# Designing a minibinder against YdaF

The target is the ribosomal N-acetyltransferase YdaF from an unclassified Candidatus Izimaplasma.

Target sequence: MIQPSLEYLKDLPIKDLGDIVLRPVLYEDYKDIYKYGSDEKVTRTLMWDTFKDLSEAIYSVKNVFLNRPEKGVPSAYAIVFKENSQMIGTCDIFKINWDTLVGEIGYVLNRDYWGRGYMTLTCKALLELGFNYLKLNKINIGHMIGNTGSRRVIEKCGFKYIKNKVHPKSKIEVKEYEMTKEDYQLLK

Starting binder sequence: GREPTPEEAERAFDELQEQQRGLDIDNGDEEAAAKIAERIAKKLRDRGRPELAAALLRGFYRSLRR

The predicted pose of the binder on its target:
């Protein structure tokens, strides 16, 4: 299988989801990313550490999020709240095997915007990106044990549970789920 | 030292990204990427910028845990 061009991975479609819009992350998002990424209540449910200072958020934007296309995956999406134009989270397909066409989804949302259905909307938009735009065969997603909010999103999107996994370095236990292209087509 | 400004951090992180160009950390290049990060951090420390060196290494090693 052939990895798409850099431009195809960078120039993602903007997705209007009602109250929120998805657009590729911009460098200027680092301030909003720091705001929610320095909130321990947000980060304790994620696989990454709370940002200790602004420079850590800058690094994440510059060297991780904006660098995604150079690593053979699509740009990370910023989740933007239309009413005030605040960037309130990220979502992306951050890992893709182009030989097997299997991708993995991640997301995070500013705590002030939890409980409004926005993560389910964004997860469904990422499924469309992966299956329709990128032509993937399968998409994986996981959540830490005890993260009931993420579990509900994953279940509402129609993923199937596979197994628990313990990450070898952090020892964090995660539930893993999958959706095949066939599963996705039946949900439509 | 003092806390790096966003502009100083951006420049240092751009240099790291450029020098790591073409490496695939998830596919065997982690050690090479780390050597580059440590070399740039040492250069920053030698220039009297230990806080910027620390910020660069924290960002890099944090990214490996994903």
């Amino acid at each position: 299988m052939i990895q798409p061009s850099l431009e195809y991975l960078k120039d993602l479609p903007i997705k209007d989801l009602g109250d929120i819009v998805l657009r590729p992350v911009l460098y200027e998002d680092y301030k909003d990313i720091y705001k929610y990424g320095s909130d321990e209540k947000v980060t304790r449910t994620l696989m990454w550490d709370t940002f200790k200072d602004l420079s850590e958020a800058i690094y994440s934007v510059k060297n991780v999020f904006l660098n995604r296309p150079e690593k053979g995956v699509p740009s990370a999406y910023a989740i933007v709240f239309k009413e005030n134009s605040q960037m309130i989270g990220t979502c992306d397909i951050f890992k893709i095997n182009w030989d097997t066409l299997v991708g993995e989804i991640g997301y995070v949302l500013n705590r002030d915007y939890w409980g409004r259905g926005y993560m389910t909307l964004t997860c469904k938009a990422l499924l469309e990106l992966g299956f329709n735009y990128l032509k993937l065969n399968k998409i994986n997603i996981g959540h830490m044990i005890g993260n009931t909010g993420s579990r509900r999103v994953i279940e509402k999107c129609g993923f199937k549970y596979i197994k628990n996994k313990v990450h070898p370095k952090s020892k964090i236990e995660v539930k893993e789920y999958e959706m095949t292209k066939e599963d996705y087509q039946l949900l439509k | 030292g003092r806390e790096p400004t966003p502009e100083e951090a951006e420049r240092a992180f751009d240099e790291l990204q450029e020098q790591q160009r073409g490496l695939d950390i998830d596919n065997g290049d982690e050690e090479a990427a780390a050597k580059i990060a440590e070399r740039i951090a040492k250069k920053l420390r030698d220039r009297g910028r230990p806080e910027l060196a620390a910020a660069l290494l924290r960002g890099f090693y944090r990214s490996l845990r994903r």

All structures and outcomes here are model predictions, and none comes from an experiment.

## The first helix and its partner, helix 3

Variant 1. What does Q17K, in the binder's helix 1, do to the starting design?

Result: The calculation disfavors it. A neutral amide becomes a longer, positive side chain, but neither design is placed reliably on the target, so contacts cannot explain the difference. The starting design remains the template, the best design so far and the basis for the next variant.

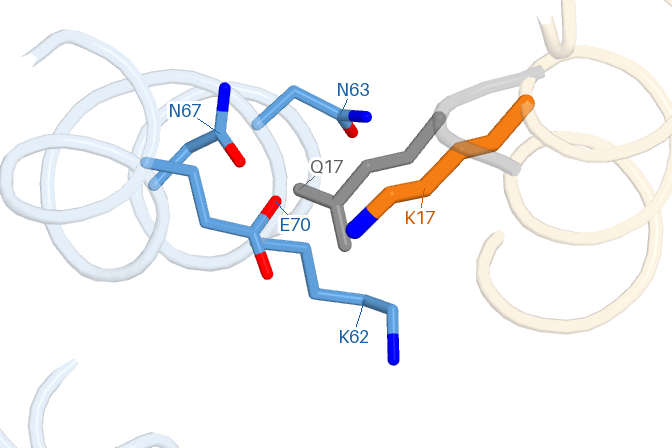
Q17K with target K62, N63, N67 and E70, showing the old side chain in gray, the new one in orange and target residues in blue. Throughout, dashed lines are the polar contacts of just the one model drawn; the discussion ignores those that don't recur across predictions.

Variant 2. How does P6D/R58Y/S63N fare?

Result: This combination is disfavored. Adding an acid to helix 1 and removing an arginine from helix 3 makes the binder more negative. Its position remains uncertain, and no single mutation can be blamed.

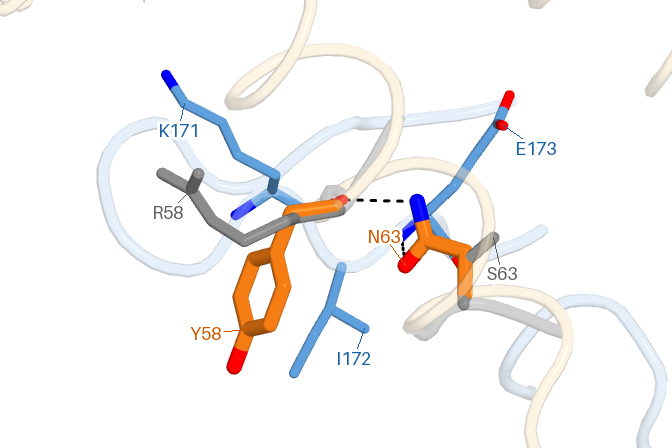
R58Y/S63N with target K171, I172 and E173, the old binder overlaid on the new pose.

Variant 3. What follows from F13L/D14Q/G59F?

Result: The calculation favors the template. Helix 1 gives up an aromatic ring and a negative charge, while helix 3 gains a bulky ring. There is no dependable interface from which to read a cause.

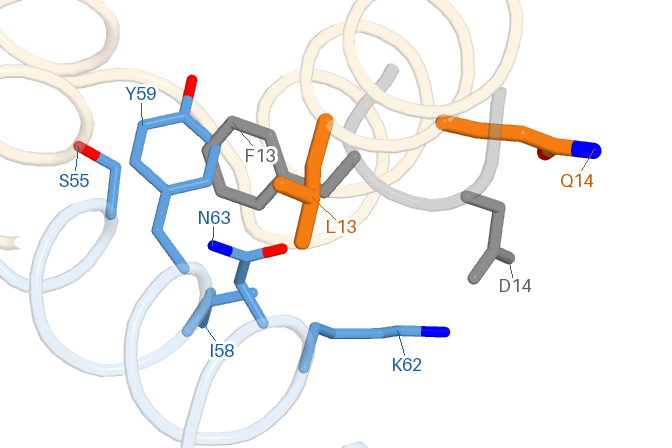
F13L/D14Q with target S55, I58, Y59, K62 and N63.

Variant 4. How does F13Y compare on its own?

Result: It is disfavored. Tyrosine only adds a hydroxyl to the ring, which suggests that the position prefers phenylalanine, though neither structure is certain enough to show why.

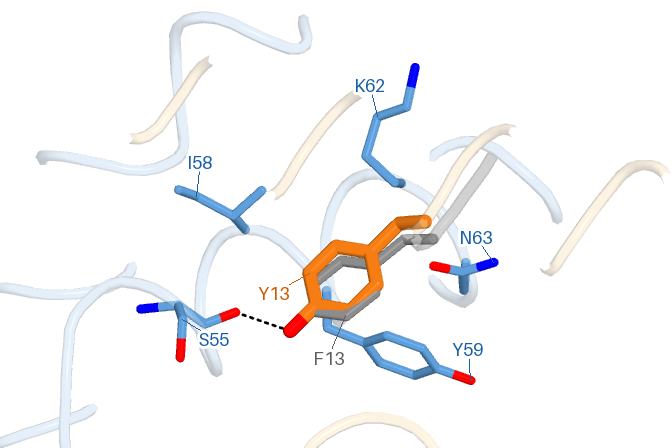
F13Y with target S55, I58, Y59, K62 and N63.

Variant 5. What is the effect of E10Y in helix 1?

Result: The calculation strongly favors it, and it becomes the template. The binder now has a well-defined placement, with its Y10 resting against target Y27 and K62. A tyrosine ring can meet both another aromatic ring and the hydrocarbon stem of a lysine, which plausibly anchors the helix.

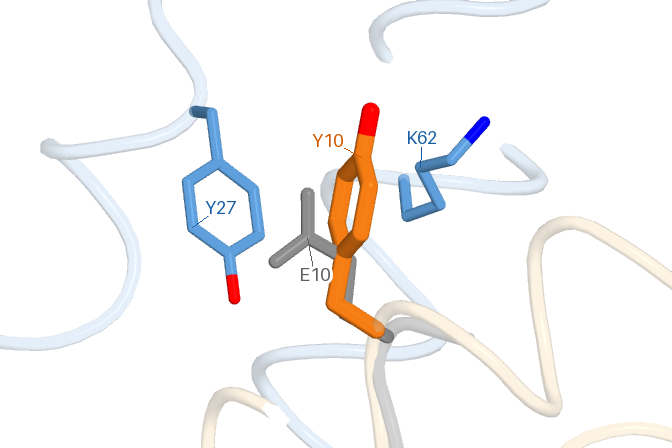
E10Y with target Y27 and K62.

## Around target Y59 and K62

Variant 6. What happens with L56N/R58V/R66Q, in helix 3 and the tail?

Result: It is strongly disfavored, and the binder's placement becomes uncertain. In the template, binder R58 forms salt bridges with target D53 and E56, which valine cannot do. Binder L56 only grazes target Y59, as R66 does target M47, F94 and H167. The lost charge pairing is one likely cause, though a polar replacement for leucine could also unsettle the fold.

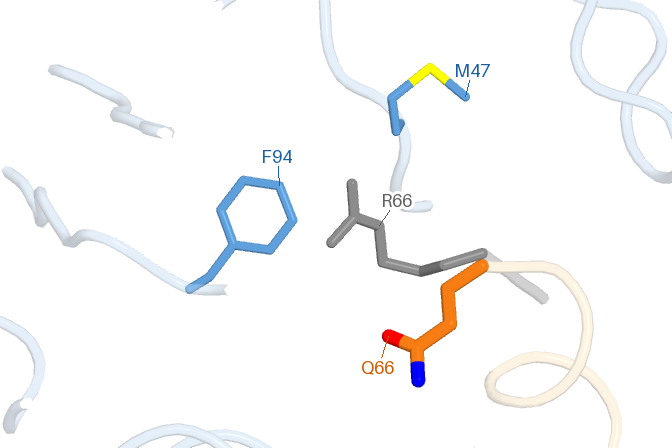
R66Q with target M47 and F94, the variant overlaid on the template's pose.

Variant 7. Where does L16K/A55F/F60M stand?

Result: The template is favored by a wide margin. Its L16 and F60 both lie against target Y59, and its A55 brushes target S55. The variant has no reliable placement. Charge and altered shape beside the tyrosine, or crowding from the new phenylalanine, could be responsible.

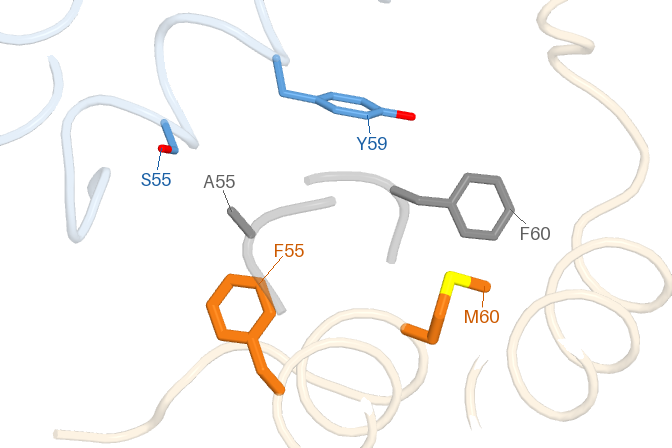
A55F/F60M with target S55 and Y59, the variant overlaid on the template's pose.

Variant 8. What about D14N/R21K/F60W?

Result: The calculation strongly disfavors it and no longer settles on an interface. Binder D14 had formed a salt bridge with target K62, which neutral asparagine cannot keep. Binder R21 had paired with target E70, and F60 had leaned on target Y59. Lysine retains the charge and tryptophan the aromatic character, but either may fit differently.

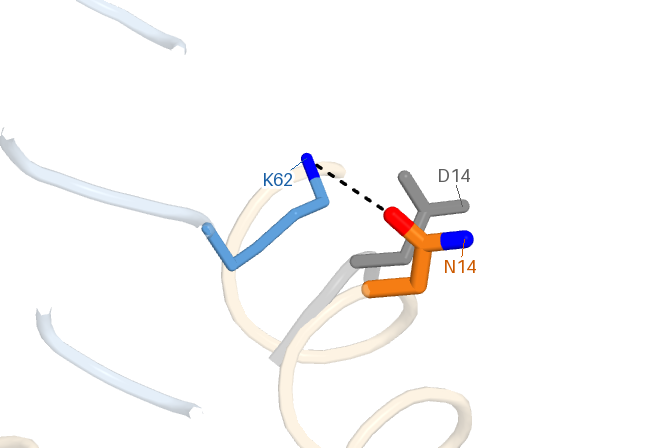
D14N with target K62.

Variant 9. How does G59S in helix 3 fare?

Result: It is favored and joins E10Y in the template. Glycine scarcely reached target Y59, whereas serine sits against both target E56 and Y59. Nearby, binder S63 gains contact with target Y59, and binder R62 shifts its packing from target D49 to E56. A small side chain probably fills a gap, and replacing flexible glycine may steady the helix.

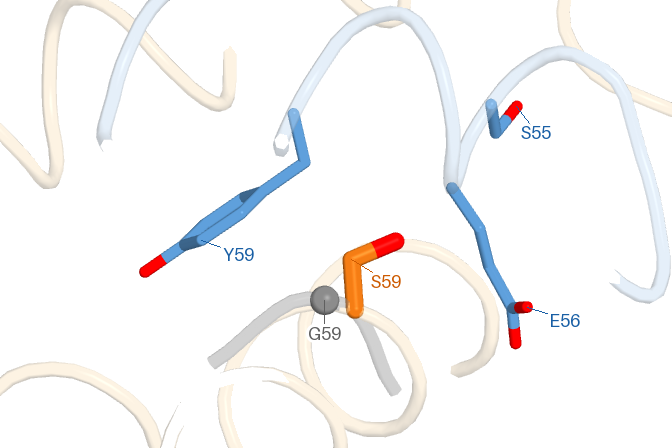
G59S with target S55, E56 and Y59.

Variant 10. What does Q17S do?

Result: This mutation is strongly disfavored. Binder Q17 hydrogen-bonds to target K62, including its backbone, and lies against target N63. With serine, the placement is unreliable. Serine is polar but probably too short, and the earlier Q17K outcome suggests that length without the amide is also insufficient.

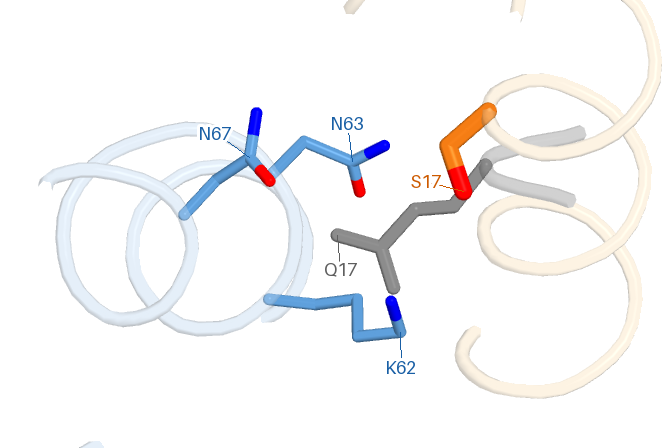
Q17S with target K62, N63 and N67.

Variant 11. How does P6V/Y10E/R11E, all in helix 1, compare?

Result: It is disfavored by the calculation. Binder V6 meets target I58 as proline did, and position 11 makes no lasting contact either way. Binder E10 still touches target Y27 and K62 and adds a hydrogen bond to Y27, so this background can hold a pose without Y10.

Elsewhere, binder P4 and A9 gain contact with target S55. However, binder Q17 loses a hydrogen bond to target K62, binder S59 leaves target E56, and binder R58 gives up its salt bridge with target D53 while nearing the positive target K52. These shifts may explain the outcome, but cannot be assigned to one mutation.

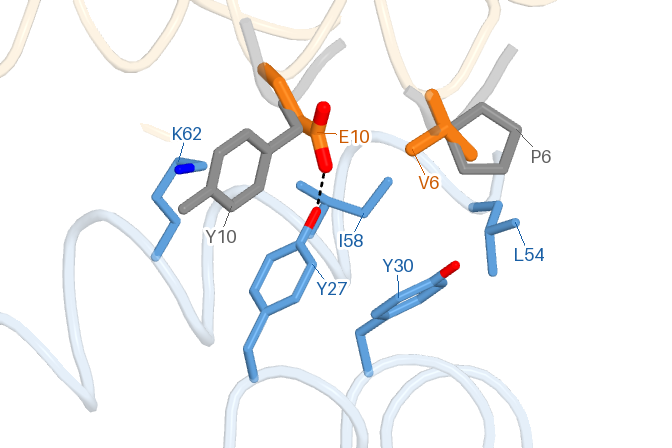
P6V/Y10E with target Y27, Y30, L54, I58 and K62.

## The binder's loops and the region of target D49 to E56

Variant 12. What comes of D26H, in a binder loop?

Result: The calculation strongly disfavors it. Binder D26 has no persistent target contact, yet the variant cannot be placed with confidence. Contacts do not explain this, although the aspartate might support the loop's shape.

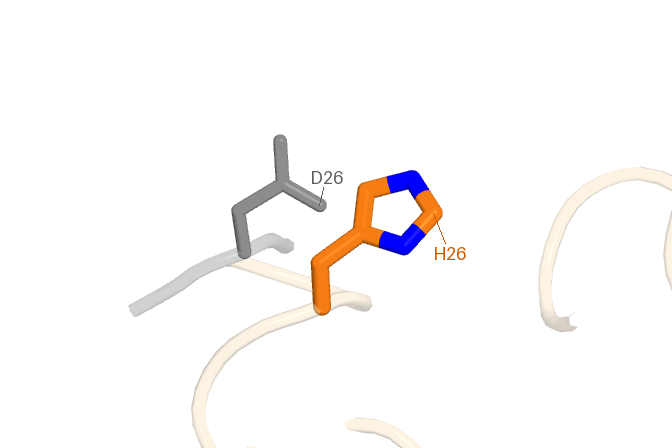
D26H, with no target residue near enough to be drawn.

Variant 13. How does F13S/R62H/R66I fare?

Result: It is heavily disfavored, leaving no trustworthy pose. Binder F13 had covered target S55, I58 and Y59, a surface too broad for serine. Binder R62 had hydrogen-bonded to the backbone of target D49, rested on target F51 and formed a salt bridge with target E56. Shorter, mostly neutral histidine is unlikely to do the same. Such losses presumably outweigh any relief from removing binder R66's charge beside target R68.

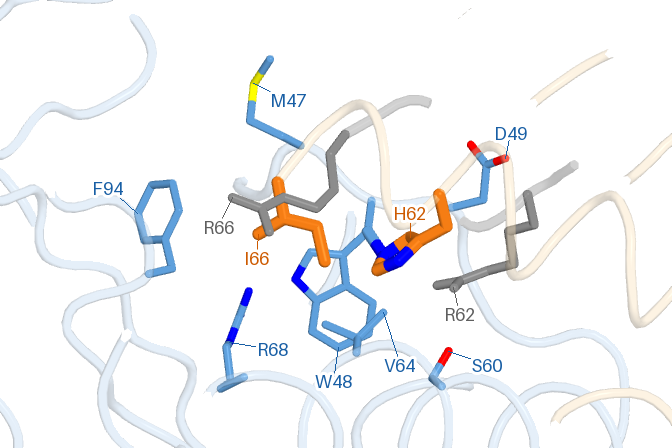
R62H/R66I with target M47, W48, D49, R68 and F94.

Variant 14. What is the effect of E30R in helix 2?

Result: The mutation is disfavored. Glutamate made no regular target contact, while arginine brings a positive charge near target K169 and may be repelled. Binder L16 also loses contact with target Y59, and a backbone hydrogen bond between binder L23 and target K71 disappears.

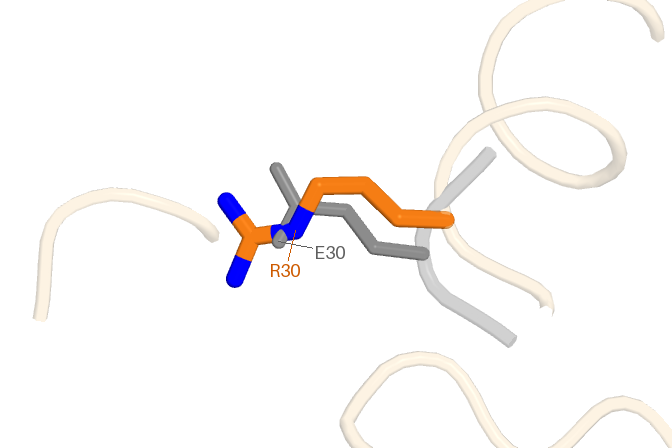
E30R, with no target residue within drawing range.

Variant 15. What happens with I25P/E30R/E51R?

Result: The calculation favors this set, and all three mutations enter the template. In helix 3, binder E51 had no stable partner on the target, but R51 lies against target D53 and forms a salt bridge with it. Binder P25 just grazes target K71, and R30 again sits near target K169.

Binder A9 and R58 gain packing against target S55 and K52, respectively. Binder S59 and R62 lose theirs against target E56, and binder L23 loses its hydrogen bond to target K71. The new salt bridge is a plausible benefit, but this variant alone cannot separate the three mutations.

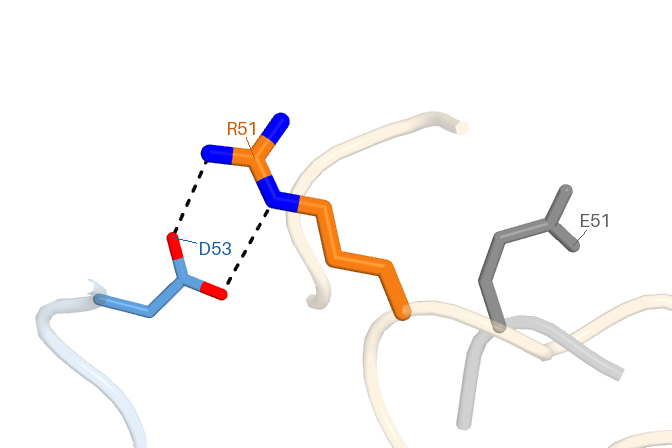
E51R with target D53.

Variant 16. How does P4L, near the binder's N-terminus, compare?

Result: The template is favored over it. Both side chains only skim target S55, but binder R51 loses its packing and salt bridge with target D53. Binder E3 also moves away from that acid, which apparently does not compensate. Proline's rigidity may help position this end of the binder.

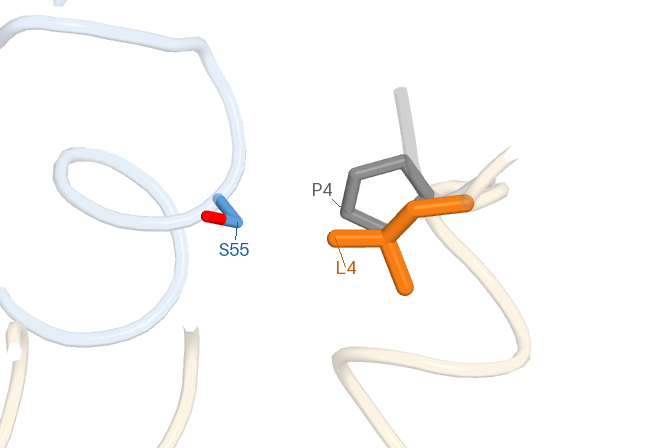
P4L with target S55.

Variant 17. What does R51E do with P25 and R30 retained?

Result: The reversal is strongly disfavored. Glutamate makes no sustained target contact, so the pairing with target D53 is gone. Binder A9 and R58 lose their recently gained packing. Renewed contacts of binder F60 and S63 with target Y59, and of binder R62 with target E56, do not make up the difference. This variant isolates position 51 and supports its arginine as the main benefit of I25P/E30R/E51R.

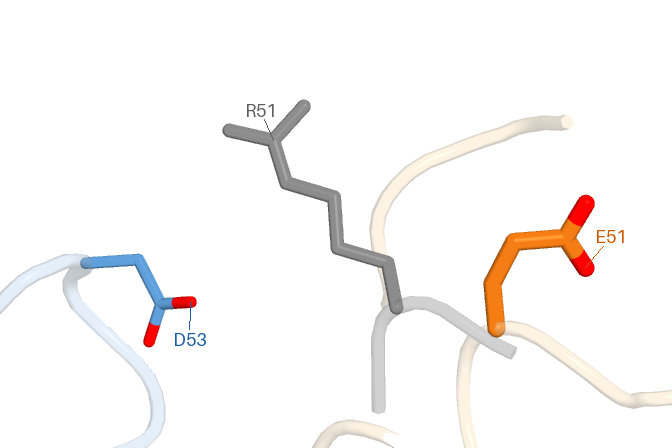
R51E with target D53.

## The whole interface

The best design carries E10Y/I25P/E30R/E51R/G59S. The calculation strongly favors it over the start and predicts its interface with confidence.

Final binder sequence: GREPTPEEAYRAFDELQEQQRGLDPDNGDREAAAKIAERIAKKLRDRGRPRLAAALLRSFYRSLRR

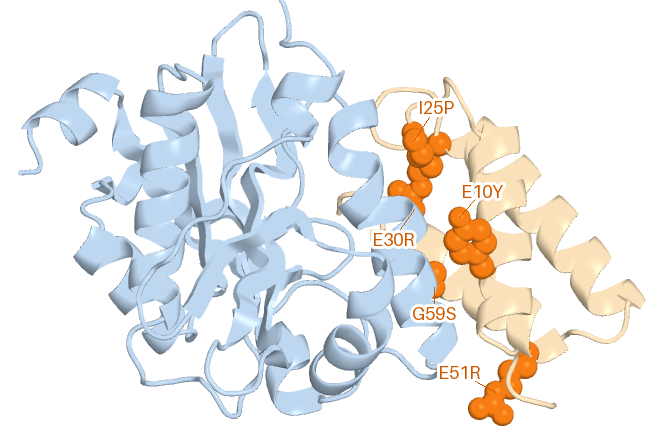
The final complex, with the target in pale blue, the binder in pale orange and side chains that differ from the start as orange spheres.

On helix 1, the predictions favor aromatic packing alongside polar contacts. Tyrosine at position 10 meets target Y27 and K62, phenylalanine at 13 covers target S55, I58 and Y59, and glutamine at 17 hydrogen-bonds to target K62. Single mutations support all three choices. An acid at 14 for target K62 and a hydrophobic residue at 16 for target Y59 also appear suitable, but were changed only in combinations.

On helix 3, the predictions favor a small serine at 59 against target Y59 and an arginine at 51 for target D53. Binder R58 and R62 pair with target E56, though neither was tested alone.

The predictions argue against removing these arginines, placing an acid at 51, shortening binder Q17, or introducing P4L or D26H, even though those two sites make little or no target contact. Not every retained mutation deserves copying: I25P was never isolated, and E30R, which puts positive charge near target K169, is disfavored on its own.